# Designing a nanobody against histidinol-phosphatase

The target is histidinol-phosphatase from Actinomycetes.

Target sequence: MSDDRAARIGLALRLAERAGVLSKHYFEDGTLSVQTKRDGTPVTEADREIEQTMRDAVAAHFPHDGFVGEEFPDDDGDSGYTWIVDPIDGTKSFVRGVPLYANLIALQEGDEIVFGIINMPSAGIVVHAERGKGCFRNGAPVRVSDRTTLDGAYVMATWLEDWEPEVVGDLRTQGVTVRTWGDAFGYAMVACGFADAVVDYTTQPYDLAPMPVIIEEAGGRFSSLDGRRVFNGGNGIASNGLIHEALRTYVTAPLAGHQDRRGVRL

Starting nanobody, numbered sequentially along its chain: EVQLVESGGGLVQAGGSLRLFCAASGFTVSDYSIAWLRQAPGKRREWVALINDDGETRYADSVKDRFTISRDNAKNTVSLQMNSLKPEDTAIYFCARIDSDFFDLWGQGTQVTVSS

The two are predicted to dock like this:
């Protein structure tokens, strides 16, 4: 069973390339994309086409693998492998013509994510990692930053509406720059050492599935906001590891003192 | 013109049988892997059966032992014999050619309806 991991990784890379071609085609469609992007129809068609394309290919090569996506019901498998995909991550960027959307693929073996891809076809960025083999951007090895304190740190956010306003102010007084270069791009920046962390307060599992292996193989740390090493906790924080606990303290401070907040207690 | 055309769909009672045909033109069917897929209303498309260029066959668990895929090189066709049909087999059935890892050529589909 694990002998076929290399074949699955090979397919994952080819699926990401095809998803990139498909999503870029929809992204660059000028006349129709203005009208249909506003009402969400073209993004929905792109998401469904890309997910269906991936499902068909996985079924043809590995009919016993599980498959978890955004657009269709999950397929249970019995091989011990599950594919977790997000056809287009960063749909707000996609519909607004911002080229920072991504195709996400993760390969789960048992309970562990063993391979992950962030593919950004319009930005020309592919970040991927296999457990134990390092992290790569466009074929070159990458590592997280070496910043040891919050002062001077760049922290990525996706949706600032999810952040308590005092968190942004508190981070600013610590010398942190918060930027909204988020979604999967934020995680790619952290893996490559261009940003020091990314914080997401609200996520789906397919948004984060590739991030543990990518961030950890780049030498960083990934967790939920409550500190557990999970991608399906409904939120996420990734960092260079060195600032992880300090940052997590600030971004969870408003949650402290409420008994019904995510298990945090004063 | 390179194309696939399905035929043989129709209405059949549960427990019955039906044979679908996929006629290829513009290419030799035995040079490729050919698959049958199906899509029920409001459902995603799902893989059903495959025959590769060597003649090896594979089946989805839901149809195993009930469906048989075969190839007729003289007629340049692939067929799907469907036995012991169930209402959940109701779908539009497509044949498709695999080039490398991906389906690159699709037929228009043929409707199969299994009444209870």
């Amino acid at each position: 069973m694990s002998d076929d991991r290399a074949a699955r990784i090979g397919l994952a890379l080819r699926l990401a390339e095809r998803a990139g071609v498909l999503s870029k085609h929809y992204f660059e469609d000028g006349t129709l994309s203005v009208q249909t992007k506003r009402d969400g129809t073209p993004v929905t068609e792109a998401d469904r086409e890309i997910e269906q394309t991936m499902r068909d290919a996985v079924a043809a090569h590995f009919p016993h693998d599980g498959f978890v996506g955004e657009e269709f019901p999950d397929d249970d498998g019995d091989s011990g492998y599950t594919w977790i995909v997000d056809p287009i991550d960063g749909t707000k960027s996609f519909v607004r013509g911002v080229p920072l959307y991504a195709n996400l693929i993760a390969l789960q073996e048992g309970d562990e994510i063993v391979f992950g891809i962030i593919n950004m076809p319009s930005a020309g960025i592919v970040v991927h990692a296999e457990r134990g083999k390092g992290c790569f951007r466009n074929g070159a090895p990458v590592r997280v930053s070496d910043r040891t304190t919050l002062d001077g740190a760049y922290v990525m956010a996706t949706w600032l509406e999810d952040w308590e306003p005092e968190v942004v102010g508190d981070l600013r007084t610590q010398g942190v720059t918060v930027r909204t270069w988020g979604d999967a791009f934020g995680y790619a920046m952290v893996a490559c050492g261009f940003a020091d962390a990314v914080v997401d307060y609200t996520t789906q599992p397919y948004d984060l599935a590739p991030m543990p292996v990518i961030i950890e193989e780049a030498g960083g740390r990934f967790s939920s906001l409550d500190g557990r090493r999970v991608f399906n906790g409904g939120n996420g924080i990734a960092s260079n590891g060195l600032i992880h606990e300090a940052l997590r303290t600030y971004v969870t401070a408003p949650l402290a003192g409420h008994q019904d907040r995510r298990g945090v207690r004063l | 013109e390179v194309q696939l055309v399905e035929s043989g769909g129709g209405l059949v009672q549960a427990g019955g049988s039906l044979r679908l045909f996929c006629a290829a033109s513009g290419f030799t069917v035995s040079d490729y892997s050919i698959a049958w897929l199906r899509q029920a209303p409001g459902k995603r498309r799902e893989w059903v059966a495959l025959i590769n260029d060597d003649g090896e066959t594979r089946y989805a668990d839901s149809v195993k032992d009930r469906f048989t895929i075969s190839r007729d090189n003289a007629k340049n066709t692939v067929s799907l014999q469907m036995n012991s049909l169930k209402p959940e087999d109701t779908a539009i059935y497509f044949c498709a050619r695999i080039d490398s890892d991906f389906f690159d050529l699709w037929g228009q589909g043929t409707q199969v309806t299994v009444s209870s």

Every structure and every effect on binding described here is computed, not measured.

## CDR3 and the target's helices

The first variant carries I98->L in the binder's CDR3 loop, where I98 only grazes target A60. Predicted binding is improved, so this variant replaces the starting design as the reference, the design on which further mutations are made and judged. L98 now rests against A60. The two side chains are equal in size, so leucine's different branching probably fits this surface better.

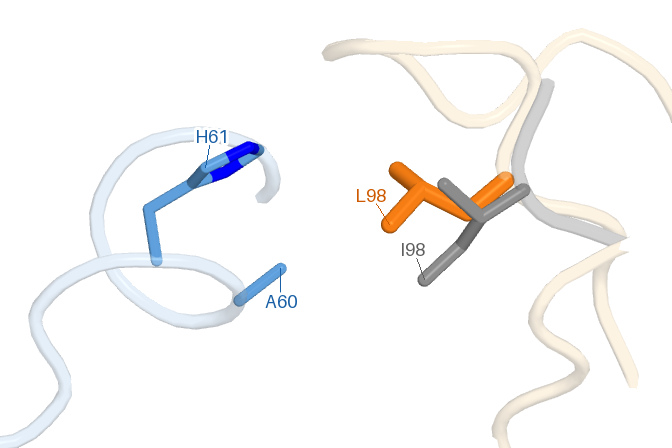
I98->L beside target A60 and H61, with the old side chain in gray, the new one in orange and target residues in blue. Each close-up shows one of several predicted models, with close polar atoms joined by dashes; a bond that most other predictions lack is treated as absent in the text.

Next comes D101->L. Binder D101 lies against target L11 and R14, with a salt bridge to R14 and a hydrogen bond to target H61. Predicted binding is greatly reduced, and the reference stands. The variant cannot be placed reliably on the target, so its contacts offer no explanation. Lost polar bonds or a poor fit among the neighboring side chains could be responsible.

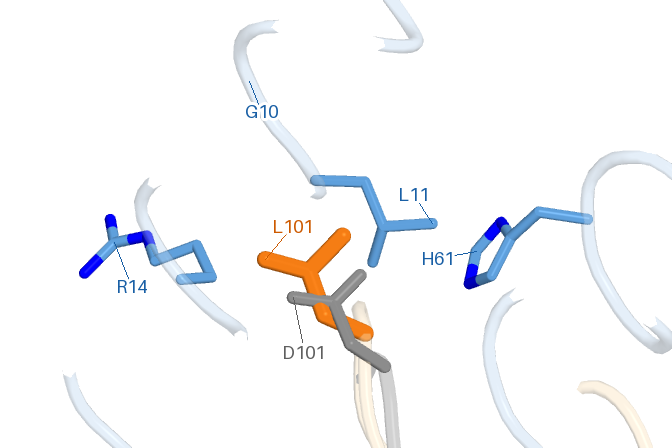
D101->L with target G10, L11, R14 and H61.

D101->G replaces the same aspartate, with its bonds to target R14 and H61. Predicted binding is improved, and G101 joins the reference. Glycine itself makes only faint contact, but other binder residues adjust: L37 meets target D56, W47 meets target A60, and L98 shifts from A60 to H61, while F102 leaves target L15 and T53. The salt bridge is thus dispensable, and removing the side chain may let the wider interface settle.

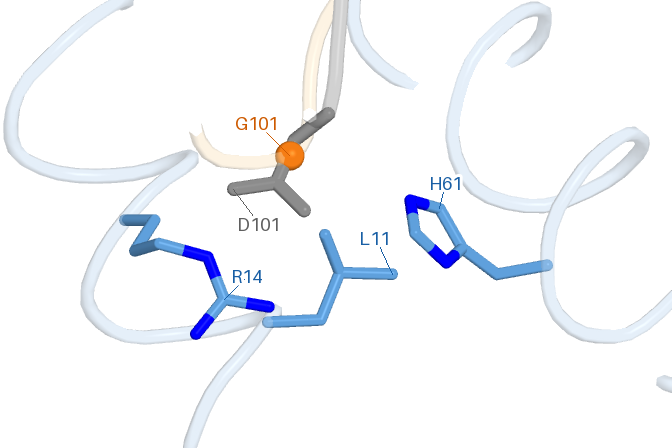
D101->G with target L11, R14 and H61.

F103->Y adds a hydroxyl to a binder ring that sits against target D56 and A60. The result is a large reduction in predicted binding, and F103 stays. No dependable model of the complex emerges. One possibility is that the ring occupies a snug site, where a hydroxyl would clash or be buried without a partner.

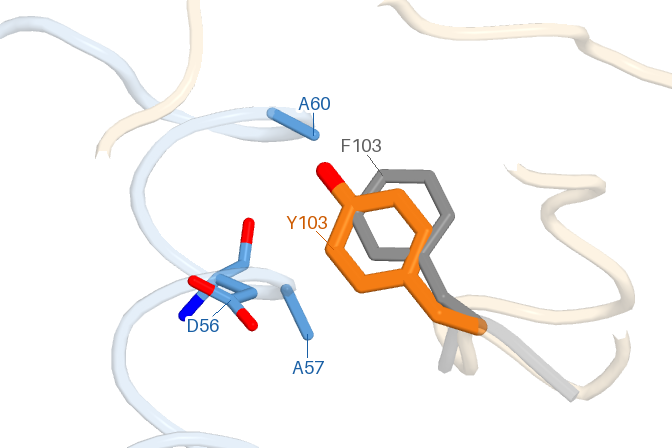
F103->Y laid onto the earlier design's pose, with target D56, A57 and A60.

## CDR2 and CDR3 around target R18 and H61

One variant combines R58->T and F102->Y. Binder R58, in CDR2, hydrogen-bonds to the backbone of target A60 and H61 and leans on H61, while binder F102 lies against target R18. Predicted binding is reduced, and neither mutation is kept. Y102 preserves the R18 contact, but T58 only brushes A60. The lost hydrogen bonds are a plausible cause, although this variant cannot separate the two mutations.

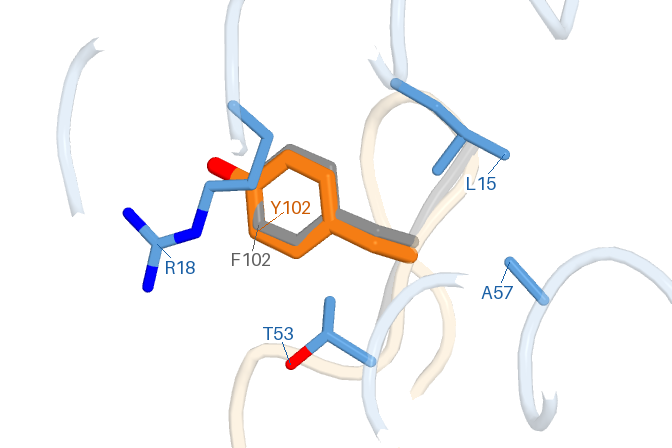
F102->Y with target L15, R18, T53 and A57.

F102->S swaps the binder ring at target R18 for a small polar group. Predicted binding is sharply reduced, so the reference keeps F102. Serine hardly reaches target L15, R18, T53 or A57. This patch seems to need a side chain large enough to cover it, including the nonpolar stem of the arginine.

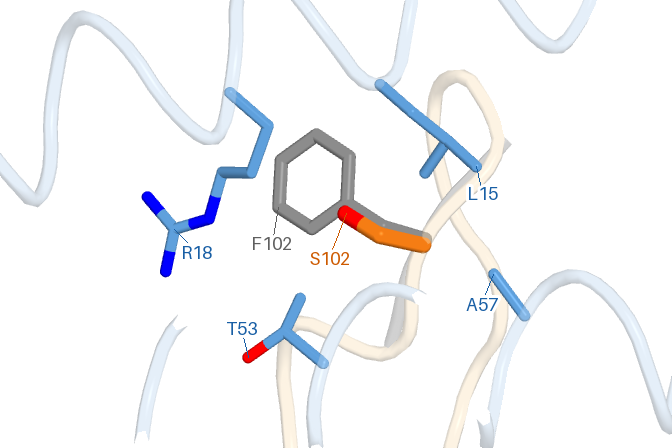
F102->S with target L15, R18, T53 and A57.

R58->G removes the binder side chain that bonds to the backbone of target A60 and H61. This reduces predicted binding, and R58 remains. Glycine makes no lasting contact with the target. Arginine probably contributes by reaching across to donate hydrogen bonds to backbone carbonyls, though the flexibility of glycine could also carry a cost.

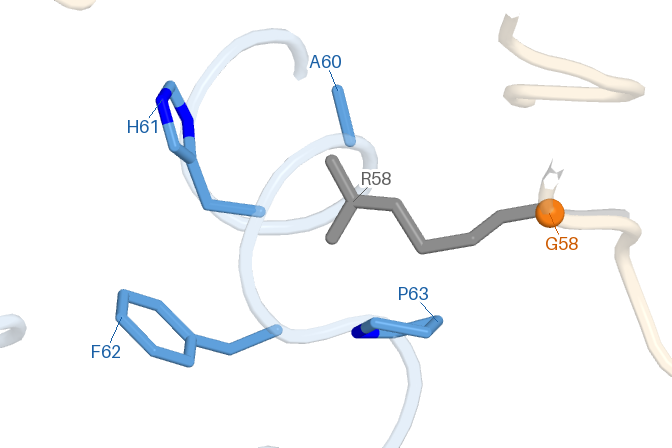
R58->G with target A60, H61, F62 and P63.

L98->W puts a double aromatic ring where the binder's leucine touches target H61. Predicted binding is greatly reduced, and L98 is retained. The variant finds no trustworthy position on the target. Since both isoleucine and leucine are accommodated here, tryptophan may simply be too bulky.

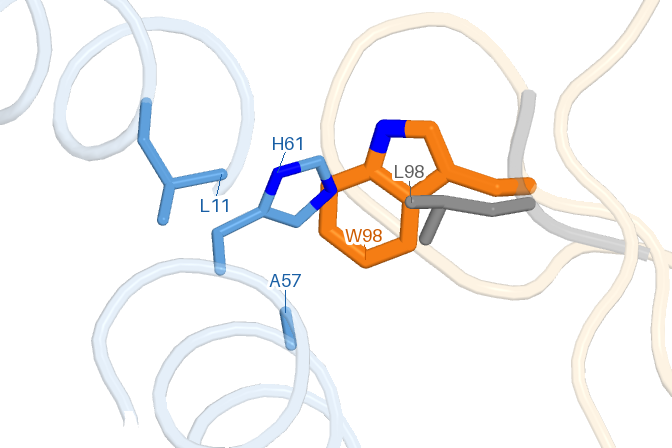
L98->W with target L11, A57 and H61.

## The loop facing target R14, and the edge of CDR2

S100->D introduces a negative charge where the binder's serine just skims target R14. Predicted binding is improved, and this variant becomes the reference. D100 makes firmer contact with R14, likely because its carboxylate is drawn toward the positively charged arginine.

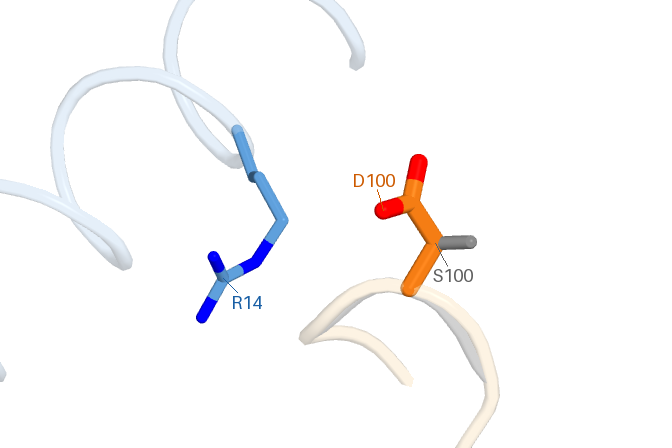
S100->D with target R14.

G101->L adds a side chain where the binder's glycine lightly touches target L11, R14, L15, A57 and H61. Predicted binding is strongly reduced, and the variant is set aside. Yet L101 nestles against L11 and R14 and makes a backbone hydrogen bond to H61, while binder F102 gains contact with R14, L15 and A57. The losses lie farther away: binder R44 loses its hydrogen bond to the backbone of target P73, and binder W47 and R58 no longer rest on target A60 and H61, respectively. Fitting leucine beside F102 may push the rest of the binder out of place.

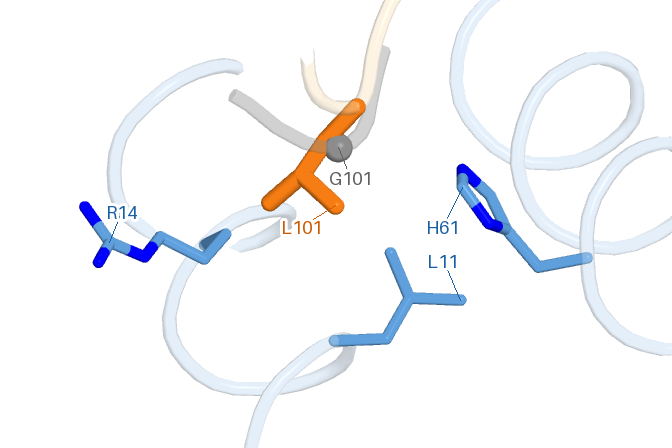
G101->L with target L11, R14 and H61.

Y59->A trims a binder CDR2 tyrosine that has no persistent contact with the target. Predicted binding is essentially unchanged, and the reference keeps Y59. Alanine does not engage the target either, which suggests that this side chain lies outside the interface despite being next to binder R58.

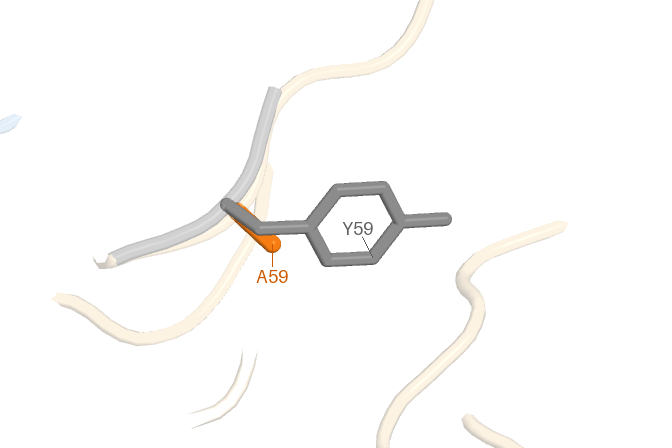
Y59->A, with no target residue near enough to be drawn.

## CDR3 along target L11, R14, L15 and R18

G101->L and F102->L are now made together. In the reference, binder G101 has only glancing contacts, and binder F102 rests on target R18. Predicted binding is improved, and both leucines are carried forward. L101 fits against target L11, R14 and H61, with a backbone hydrogen bond to H61, and L102 covers target R14, L15 and R18. Binder R44 again loses its bond to target P73, and binder L98 eases away from H61, but binder W47 holds on to target A60.

This variant differs from G101->L alone only at position 102, so F102->L is what turns that large loss into a gain. The likely reason is that a smaller neighbor leaves room for L101. Whether L102 would help beside glycine is untested.

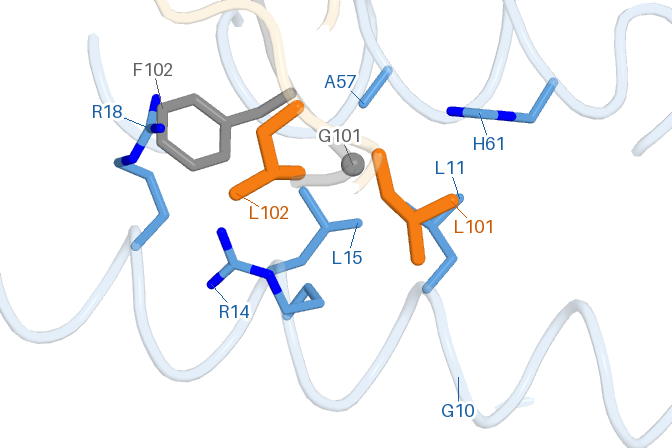
G101->L and F102->L with target residues including L11, R14, L15, R18 and H61.

Another variant pairs D100->E with L102->F. Binder D100 now holds target R14 through close contact, a salt bridge and a backbone hydrogen bond, while binder L102 spans target R14, L15 and R18. Predicted binding is greatly reduced, and both mutations are dropped. E100 keeps only the salt bridge, and F102 lies against target L15, R18, T53 and A57. In the binder's framework, L37 leaves target D56, W47 leaves target A60, and R45 loses its backbone hydrogen bond to target Q52. This fits the idea that L101 and F102 are too bulky together, although the longer glutamate may share the blame.

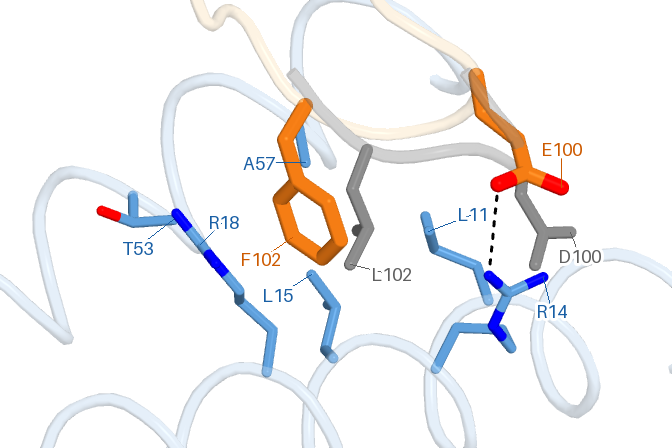
D100->E and L102->F with target L11, R14, L15, R18, T53 and A57.

L102->E places an acid where the binder's leucine covers target R14, L15 and R18. Predicted binding is reduced, leaving the reference as it is. The binder adopts a different pose, in which E102 touches R18 and forms a salt bridge with it but no longer covers R14 or L15. The charge pair apparently does not repay the loss of nonpolar contact.

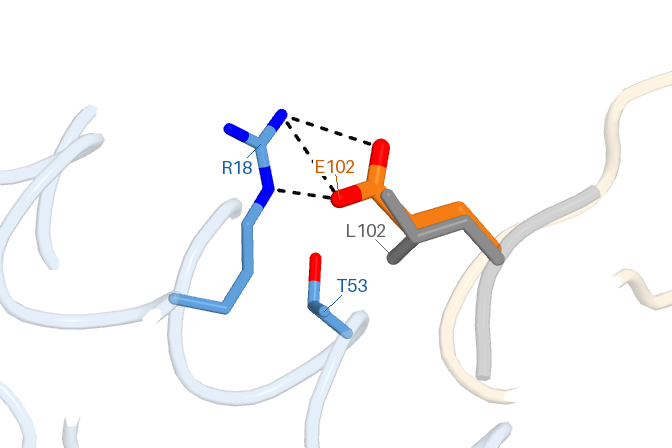
L102->E with target R18 and T53, with the old binder laid onto the new pose.

L98->I is then combined with L102->A. Binder L98 by now only grazes target A60 and H61, whereas binder L102 sits against target R14, L15 and R18. A large reduction in predicted binding follows, and both leucines stay. The complex is too uncertain for its contacts to be read. Alanine may be too small for position 102, as serine seemed to be, but isoleucine was also the less favored residue at 98, so the loss cannot be assigned to either alone.

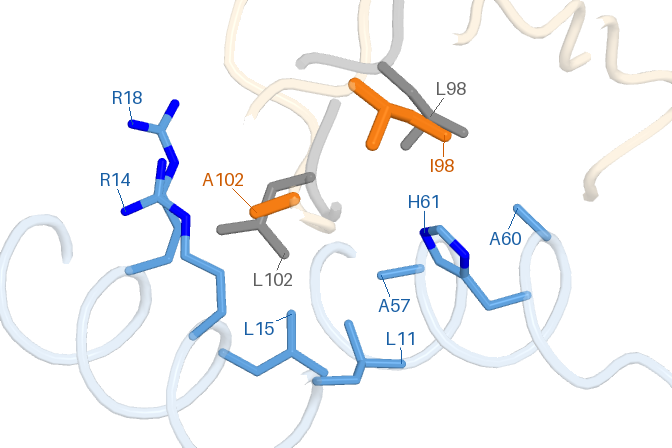
L98->I and L102->A with target residues including R14, L15, R18, A60 and H61.

## The interface as a whole

The best design overall carries I98->L, S100->D, D101->L and F102->L, all in CDR3. Its predicted binding is greatly improved over the start, and its interface is modelled with confidence.

Final sequence: EVQLVESGGGLVQAGGSLRLFCAASGFTVSDYSIAWLRQAPGKRREWVALINDDGETRYADSVKDRFTISRDNAKNTVSLQMNSLKPEDTAIYFCARLDDLLFDLWGQGTQVTVSS

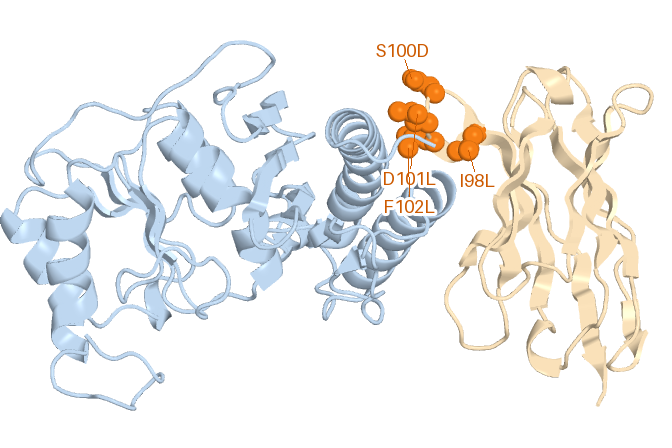
The whole final complex, with the target in pale blue, the binder in pale orange and side chains that differ from the start as orange spheres.

The predictions favor a CDR3 that lays medium-sized nonpolar side chains against the target's helices, with an acid alongside. Leucines at binder positions 101 and 102 together cover target L11, R14, L15, R18 and H61, while aspartate at 100 pairs with R14. Leucine is the preferred residue tried at binder position 98, and phenylalanine at 103 sits on target D56 and A60, with a backbone hydrogen bond to R18.

Outside CDR3, they favor keeping binder R58, a long hydrogen-bond donor that reaches the backbone of target A60. The binder's framework also carries part of the modelled interface, though no variant mutates it. Its basic R44 and R45 form salt bridges with target D75 and D56, respectively. Its hydrophobic L37 touches D56, and its W47 covers target A59, A60 and P63.

In the binder, the predictions disfavor tryptophan at 98, tyrosine at 103, a small or acidic residue at 102, and loss of the arginine at 58. They also disfavor leucine at 101 beside phenylalanine at 102, so these two side chains are best chosen as a pair, large enough to cover the target's helix while leaving the framework seated.